The starting design was a 114-residue nanobody (VHH) set against a bacterial HTH-like domain-containing protein.

Target sequence: MNIESASKLLATMYKNAPTGKKVVAIHLFGIKYADEIRNMSTKDITIGAQLPESYKTEINKGINLADYVSVTKDI

Starting design: DVQLQESGGGLVQAGGSLRLSCAASGSVDRILIMGWWRQAPGKEREFVARIIAPEVAELADSVKGRFTISIDSAENTLALQMNRLKPEDTAVYYCFADRLVDYWGQGTQVTVSS

Folding the sequences together gives this model.
């Protein structure tokens, strides 16, 4: 996975998320794909997904949570 | 609520070709990643090829130039075209789908004789 594919994946998850769960989808992205993206620029992923740059913080929260939790349900 | 059914495995001589298919049913419009992993006897399951939504293909270095991955959205079928097969390609091939939760097929045996 590279910045371009990670960005497309994030954009897809964000678009498909229900209203009120858009940020939850960003957290789930960070949790699920942490091992593939933790050495990438979360800023560049966010920009590539055409999302507000401030959402890089939400990706980073998901990556950090991946040490303690896993995703057990899809949204 | 994604079900995967593999087909197309078999015995083939080195240098030959096989086409694996994986039929997906259930919530296929929300699948994020589909692909193939393989496991040879006594080895760990290893990555072969995947399509990341919407259509980014990634292949393992060991199969680049020999294998092609594609998806038929009309039939919801993932395909792996395997050309110039080698004995080291012998393995059980598993279809994989990711909808945040991982889904696996039962596996299909590919055997490449020298």
């Amino acid at each position: 996975m590279n910045i371009e594919s990670a960005s497309k994946l994030l954009a897809t998850m964000y678009k498909n998320a229900p209203t009120g769960k858009k940020v939850v989808a960003i957290h789930l992205f960070g949790i699920k794909y942490a091992d593939e993206i933790r050495n990438m620029s979360t800023k560049d992923i966010t920009i590539g997904a055409q999302l507000p740059e401030s959402y890089k913080t939400e990706i980073n929260k998901g990556i950090n949570l991946a040490d303690y939790v896993s995703v057990t349900k899809d949204i | 609520d994604v079900q995967l059914q593999e087909s197309g495995g078999g015995l083939v001589q080195a240098g030959g070709s096989l086409r694996l298919s994986c039929a997906a049913s259930g919530s296929v419009d929300r699948i994020l990643i589909m692909g193939w992993w393989r496991q040879a006897p006594g080895k760990e399951r290893e990555f072969v090829a995947r399509i990341i939504a919407p259509e980014v293909a990634e292949l393992a270095d060991s199969v680049k130039g020999r294998f092609t991955i594609s998806i038929d959205s009309a039939e919801n079928t993932l395909a792996l075209q395997m050309n110039r097969l080698k004995p080291e390609d012998t393995a059980v091939y598993y279809c994989f789908a990711d909808r945040l939760v991982d889904y696996w097929g039962q596996g299909t045996q590919v055997t490449v004789s020298s």

Residues are numbered sequentially along each chain, not by an antibody scheme. All structures and shifts in binding were computed, not measured.

In CDR1, Arg30 hydrogen-bonded to the backbone of target Asn16, Leu32 lay against target Leu9 and Met13, and Ile33 met target Tyr33. In CDR2, Ile52, Pro54, Val56 and Glu58 lined the target's N-terminus and first helix, while Arg50 paired with target Glu36. CDR3, from Asp98 to Asp102, reached target Met13, Leu28, Lys32 and Tyr33 and the target's C-terminal loop. This design served as the first lead.

The model output for L32S/R50K was greatly impaired binding. Binder Leu32 had covered target Leu9 and Met13, and binder Arg50 had formed a salt bridge with target Glu36. Serine offers little hydrophobic surface and lysine has less reach than arginine, so either change could have hurt. The mutant could not be placed reliably, which left its contacts unknown, and it was dropped.

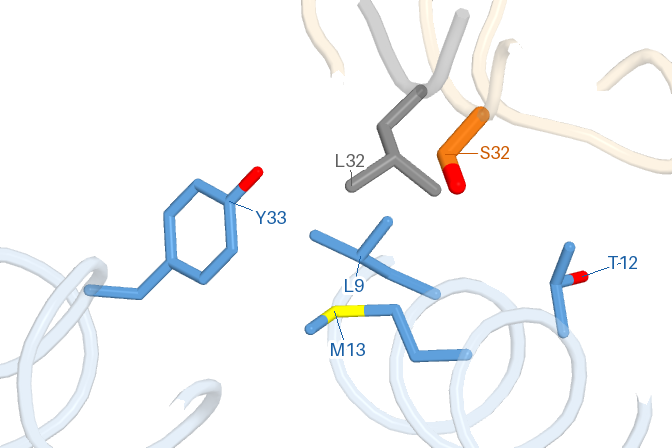
L32S beside target Leu9, Thr12, Met13 and Tyr33, with the old side chain in gray, the new one in orange and target residues in blue. Here and below, any dashes link polar atoms that lie close in one sampled model; the text counts only contacts that most of the models share.

I33V/V101P, when placed in the current lead, shifted predicted binding very unfavorably. Binder Val33 touched target Leu9 instead of Tyr33. In CDR3, Pro101 only grazed the target loop where valine had rested on Thr72 and Lys73, perhaps because proline restricts the backbone. CDR2 also lost packing against target Met1 and Lys8. Neither change was kept.

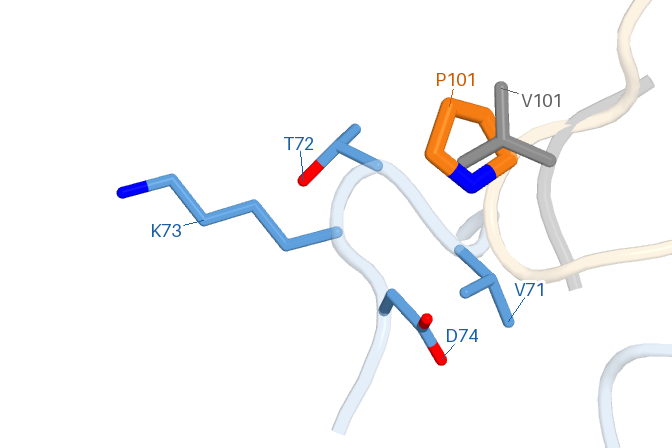
V101P with target Val71, Thr72, Lys73 and Asp74.

In our computational screen, R30K/L100F was predicted to weaken binding sharply. Binder Lys30 kept the charge of arginine but lost its hydrogen bond and packing at target Asn16. Binder Phe100 stayed on target Met13 and Leu28, exchanging packing on Lys32 for Val71 and Ile75. The added loop contact may not have made up for those losses, and the lead stood.

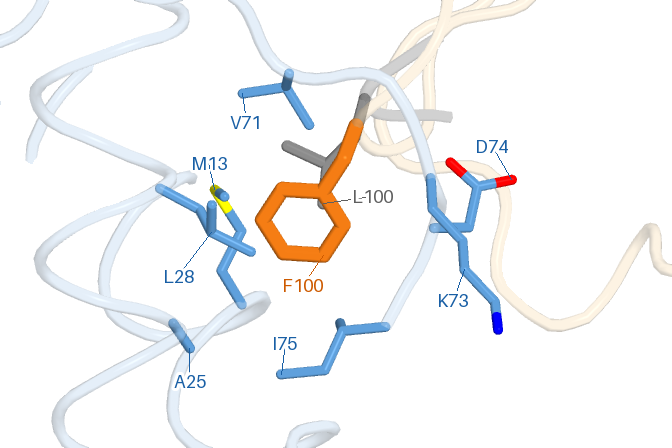
L100F among target Met13, Leu28, Val71, Asp74 and Ile75.

For I52L/Y103V, the computed binding verdict was strongly unfavorable. Binder Leu52 held target Met1 but left Leu9, and binder Val56 came off target Ser5, suggesting that moving the side-chain branch disturbed the fit along the helix. In CDR3, Tyr103 had only brushed target Asp74, and valine made no lasting contact. The mutant was set aside.

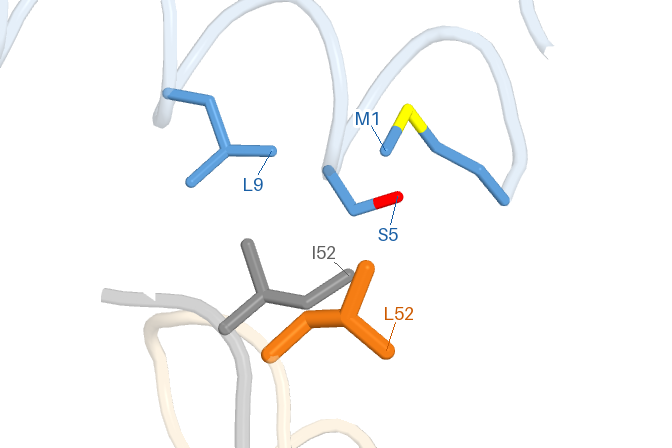
I52L with target Met1, Ser5 and Leu9.

With D29S/V56Y engineered in, the binder was predicted to be an essentially unchanged partner. Position 29 in CDR1 had no consistent contact before or after. Binder Tyr56 spread across target Glu4, Ser5 and Lys8, where valine had reached only Ser5. There seemed to be room for a ring, but the pair brought no net gain and was not carried forward.

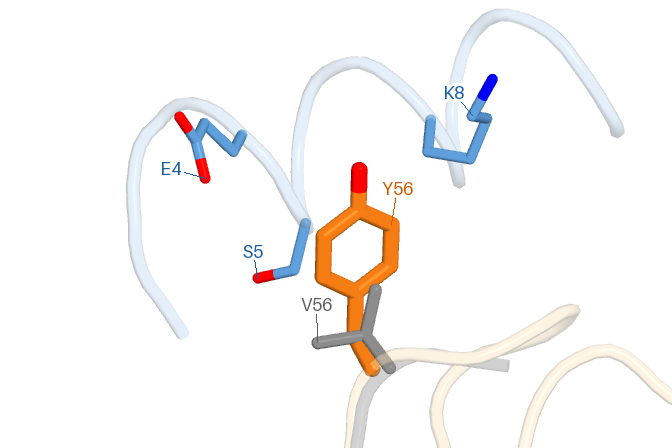
V56Y with target Glu4, Ser5 and Lys8.

R50P/D98G probably impaired binding severely, going by the prediction. The changes removed the side chains behind the salt bridge to target Glu36 and the hydrogen bond to target Tyr33. Proline might also have distorted the base of CDR2, and glycine might have loosened CDR3. No trustworthy arrangement of the complex emerged to test these ideas, and the lead was retained.

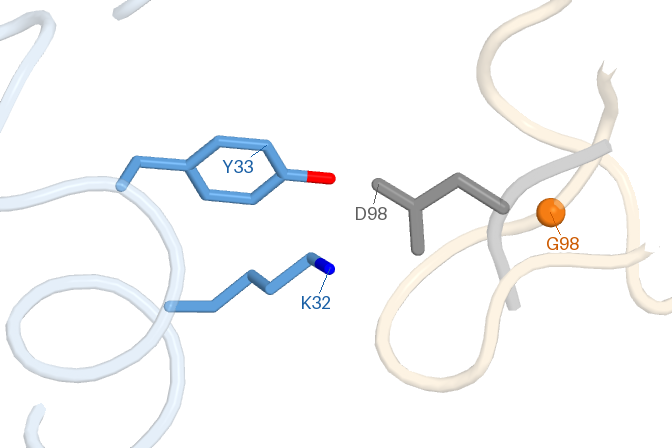
D98G with target Lys32 and Tyr33.

The model output for I52L/V56P was much poorer binding. Binder Leu52 again missed target Leu9, settling on Met1 and Ser5. Binder Pro56 lost the contact valine had made with target Ser5, which binder Glu55 now touched, and binder Pro54 left target Lys8. The repeated loss cast suspicion on leucine at 52, although it was never tried alone. Both changes were discarded.

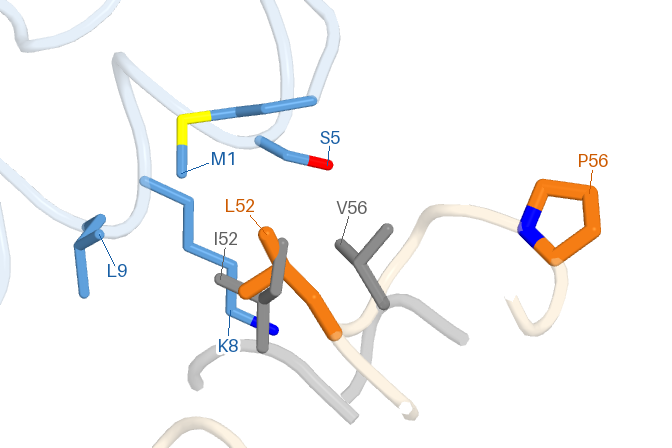
I52L/V56P with target Met1, Ser5, Lys8 and Leu9.

Placed in the current lead, I33L/D98E moved predicted binding far in the unfavorable direction. Binder Leu33 swapped target Tyr33 for Leu9, which binder Leu32 no longer touched. The longer Glu98 in CDR3 still hydrogen-bonded to target Tyr33 but leaned on Lys32. These conservative changes thus stripped packing from the tyrosine, a plausible cost, while CDR2 lost packing at target Met1 and Lys8. The lead stayed.

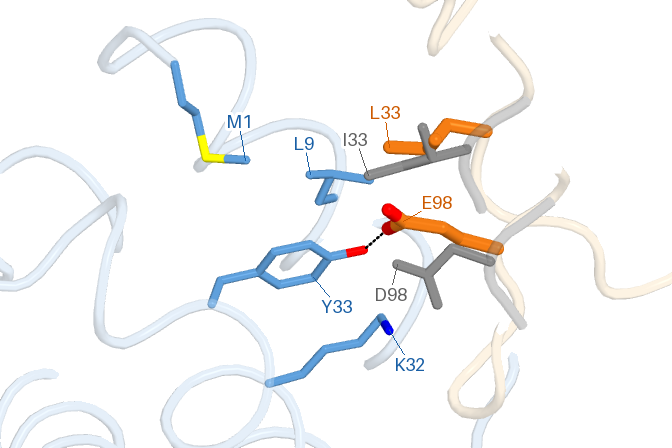
I33L/D98E with target Met1, Leu9, Lys32 and Tyr33.

In the screen, R30S/R50P was predicted to weaken binding greatly. Serine was probably too short to replace binder Arg30 at target Asn16, and proline could not pair with target Glu36. As with the earlier mutants lacking binder Arg50, no dependable complex was found. This pointed to that arginine as an anchor without isolating its effect, and the mutant was dropped.

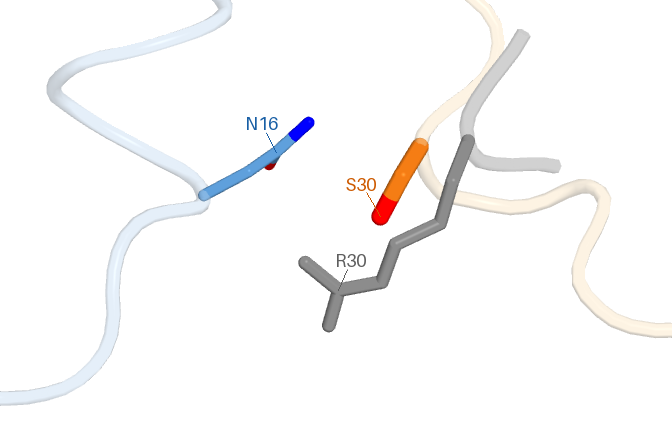
R30S with target Asn16.

For L32R/V101Y, the predicted verdict was unfavorable. Binder Arg32 preserved contact with target Leu9 and Met13 and added a salt bridge to Asp74. Binder Tyr101 kept target Thr72 but lost Lys73. The cost of placing a charge beside hydrophobic residues, or a poorer fit on the loop, may have outweighed the new bridge. Neither change was adopted.

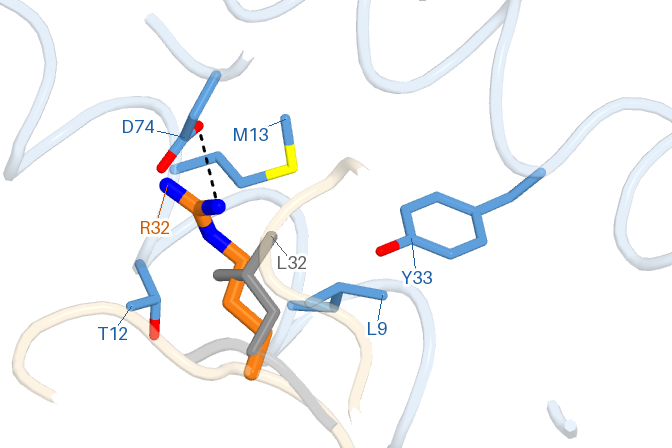
L32R with target Leu9, Met13, Tyr33 and Asp74.

With A53V/V56F engineered in, the binder was predicted to be a tighter partner. In CDR2, Ala53 had barely reached the target's first helix, whereas valine sat against Leu9 and Thr12. Binder Phe56 extended contact from target Ser5 to Glu4 and Lys8, and binder Ile52 picked up Ser5. Fuller coverage of the helix likely outweighed the packing that binder Arg99 lost at target Asp74. This mutant became the current lead, with credit going to the pair.

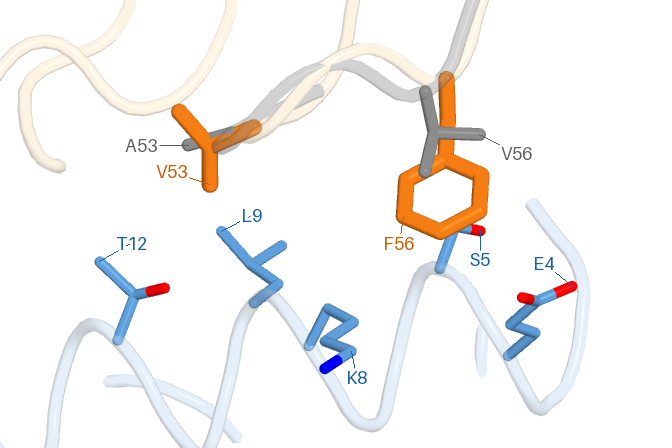
A53V/V56F with target Glu4, Ser5, Lys8, Leu9 and Thr12.

By the prediction, I52N/P54D probably impaired binding heavily relative to the new lead. Binder Asn52 hydrogen-bonded to target Ser5 but left Met1, and binder Asp54 added a salt bridge to target Lys8. Meanwhile, binder Leu32 and Val53 came off target Leu9, and binder Phe56 off target Glu4. The polar contacts seemed a poor exchange for that packing, and the changes were not kept.

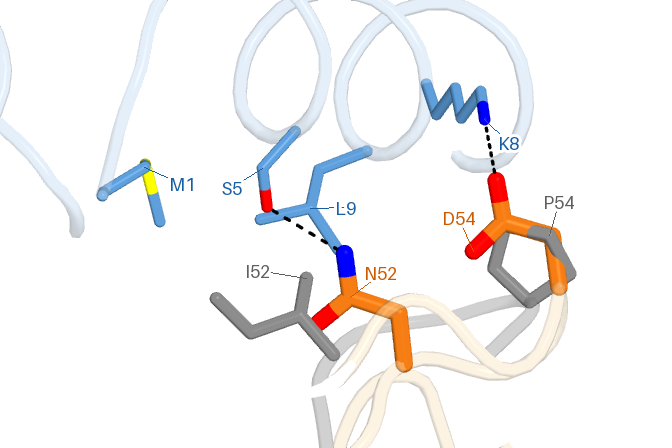
I52N/P54D with target Met1, Ser5, Lys8 and Leu9.

The model output for R99L/V101I was impaired binding. Binder Leu99 gave up the salt bridge to target Asp74 and scarcely touched it. Binder Ile101 covered more of the target loop than valine had, from Val71 to Asp74, and gained a backbone hydrogen bond. That apparently did not offset the missing bridge or the departure of binder Val53 from target Leu9. The lead held.

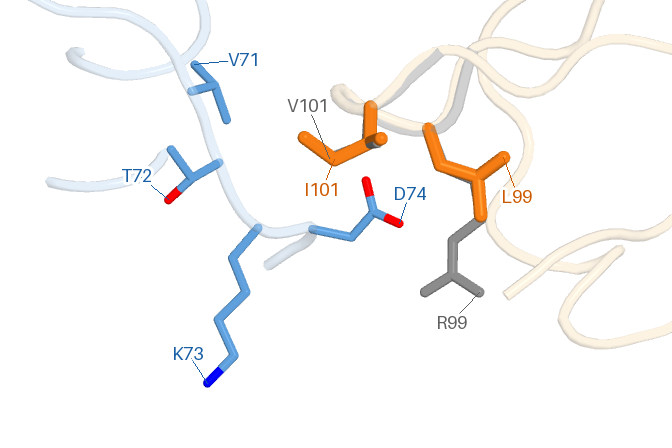
R99L/V101I with target Val71, Thr72, Lys73 and Asp74.

E58D/D102I, when placed in the current lead, shifted computed binding very unfavorably. Binder Asp58 preserved the hydrogen bond to the backbone of target Met1, but binder Ile102 lost the salt bridge to target Lys32, which paired with binder Asp98 instead. Binder Ile52 and Val53 also lost packing on the first helix. Removing the charge at 102 looked the likelier cause. The pair was rejected.

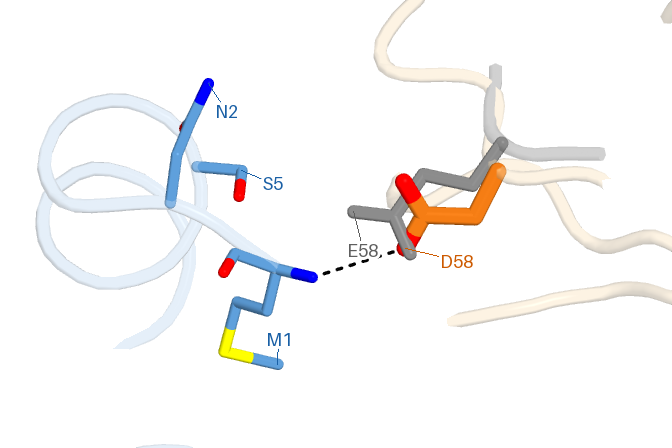
E58D with target Met1, Asn2 and Ser5.

In our screen, R30Q/L32V was predicted to weaken binding substantially. Binder Gln30 reproduced the contacts of arginine at target Asn16, though without its charge. The shorter Val32 in CDR1 kept target Leu9 but no longer reached Met13, and binder Val53 lost target Leu9 and Thr12. Thinner hydrophobic coverage was a reasonable explanation, and the lead was unchanged.

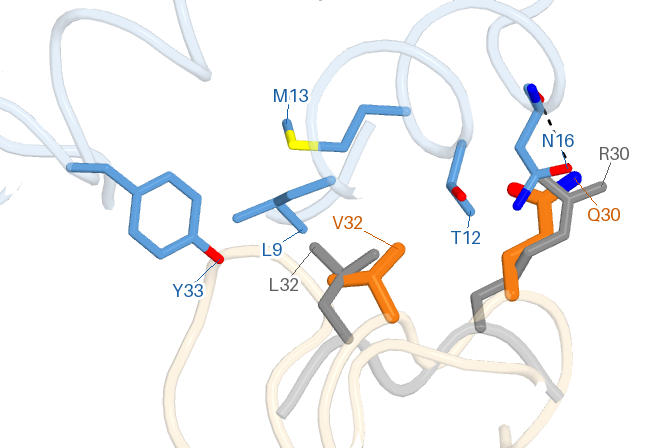
R30Q/L32V with target Leu9, Thr12, Met13 and Asn16.

For D98L/R99N, the modelled verdict was strongly unfavorable. Binder Leu98 lay against target Lys32 and Tyr33 without the hydrogen bond that aspartate had made. Binder Asn99 gained a backbone hydrogen bond to target Tyr33 and touched Asp74, but the salt bridge was gone. Binder Val53 again left the helix. Neutralizing this part of CDR3 may have unsettled the wider interface, and the mutant was dropped.

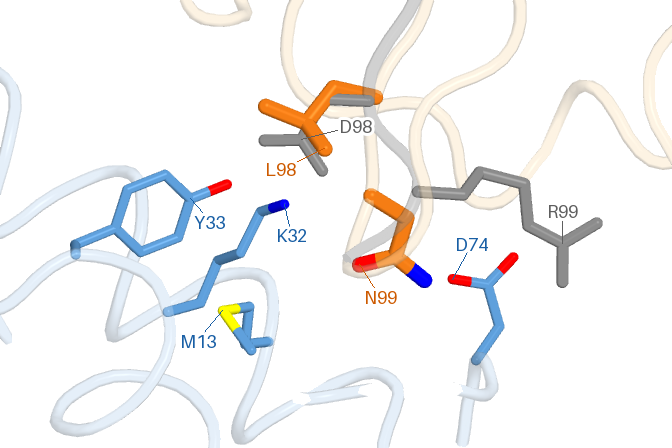
D98L/R99N with target Met13, Lys32, Tyr33 and Asp74.

With F56W/L100I engineered in, the binder was expected to be a far looser partner. Binder Trp56 kept target Glu4 and Ser5 but lost Lys8, and neighboring binder Ile52 and Val53 shed helix contacts, as if the larger ring had displaced CDR2. Binder Ile100 remained on target Met13 and Leu28 but traded packing on Lys32 and Asp74 for Val71 and Ile75. Neither change was retained.

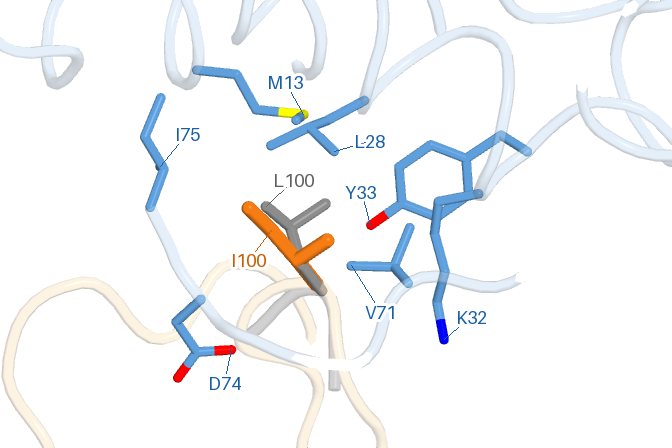
L100I with target Met13, Leu28, Lys32, Val71, Asp74 and Ile75.

P54K/E58D probably improved binding, according to the model. Binder Pro54 had rested on target Lys8, whereas Lys54 made no stable contact. Instead, binder Glu55 formed a salt bridge with that target lysine and binder Val53 settled against it, perhaps because removing proline let CDR2 relax. Binder Asp58 kept the hydrogen bond to target Met1, and binder Arg99 regained packing on target Asp74. The separate contributions were unresolved, and both changes entered the current lead.

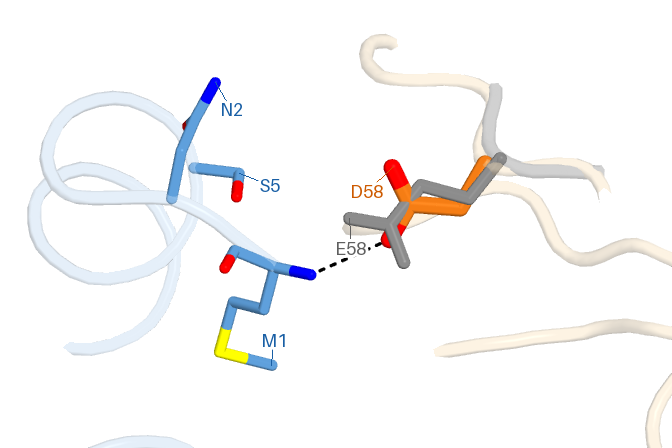
E58D with target Met1, Asn2 and Ser5.

The model output for I33V/L100I was impaired binding. Binder Val33 only skimmed target Tyr33, and binder Asp98 lost its packing there too. Binder Ile100 again moved its packing from target Lys32 and Asp74 to Val71 and Ile75. New contact between binder Val101 and target Asp74 apparently did not compensate, and the lead was kept.

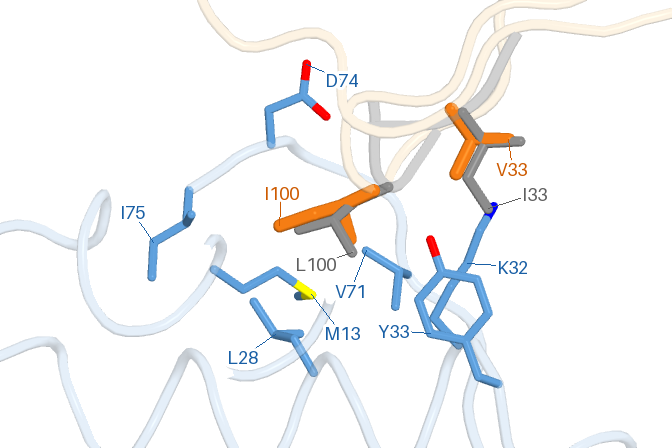
I33V/L100I with target Met13, Leu28, Lys32, Tyr33, Val71 and Ile75.

The best design overall carried A53V/P54K/V56F/E58D, all in CDR2. It was predicted to bind far better than the starting design, and its interface was modelled with confidence.

Final design: DVQLQESGGGLVQAGGSLRLSCAASGSVDRILIMGWWRQAPGKEREFVARIIVKEFADLADSVKGRFTISIDSAENTLALQMNRLKPEDTAVYYCFADRLVDYWGQGTQVTVSS

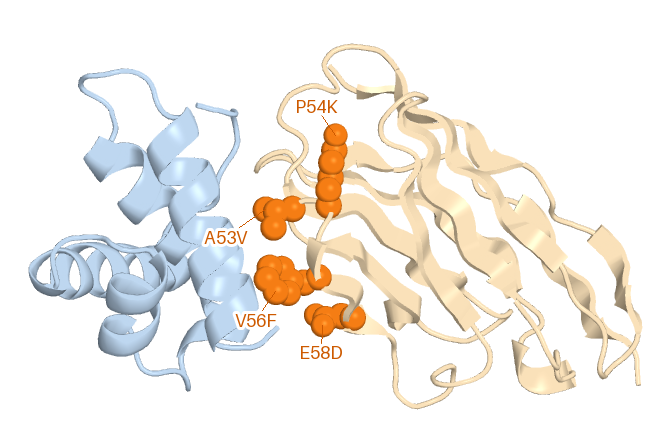
The whole final complex, with the target in pale blue, the binder in pale orange and side chains that differ from the start as orange spheres.

Because changes came in pairs, preferences at single positions remained inferences. The predictions favored close coverage of the target's first helix by CDR2: isoleucine at 52 on target Met1 and Leu9, valine at 53 on target Lys8, Leu9 and Thr12, and phenylalanine at 56 across target Glu4, Ser5 and Lys8. Lysine at binder 54, together with aspartate at 58, went with a salt bridge from binder Glu55 to target Lys8. Either acid at 58 could reach the backbone of target Met1.

Elsewhere the predictions favored the original side chains. Binder Leu32, Ile33, Leu100 and Val101 supplied closely fitted aliphatic surfaces, while binder Arg30 and Asp98 hydrogen-bonded to target Asn16 and Tyr33. Binder Arg50, Arg99 and Asp102 matched the charges of target Glu36, Asp74 and Lys32, respectively.

They disfavored mutants that replaced those charged residues, put proline at binder 50, 56 or 101, enlarged 56 to tryptophan, or reshaped the aliphatic side chains at 32, 33, 52 and 100, even conservatively. An extra salt bridge or more contact with the target's C-terminal loop did not improve predicted binding when packing on target Leu9 or Tyr33 was lost along the way.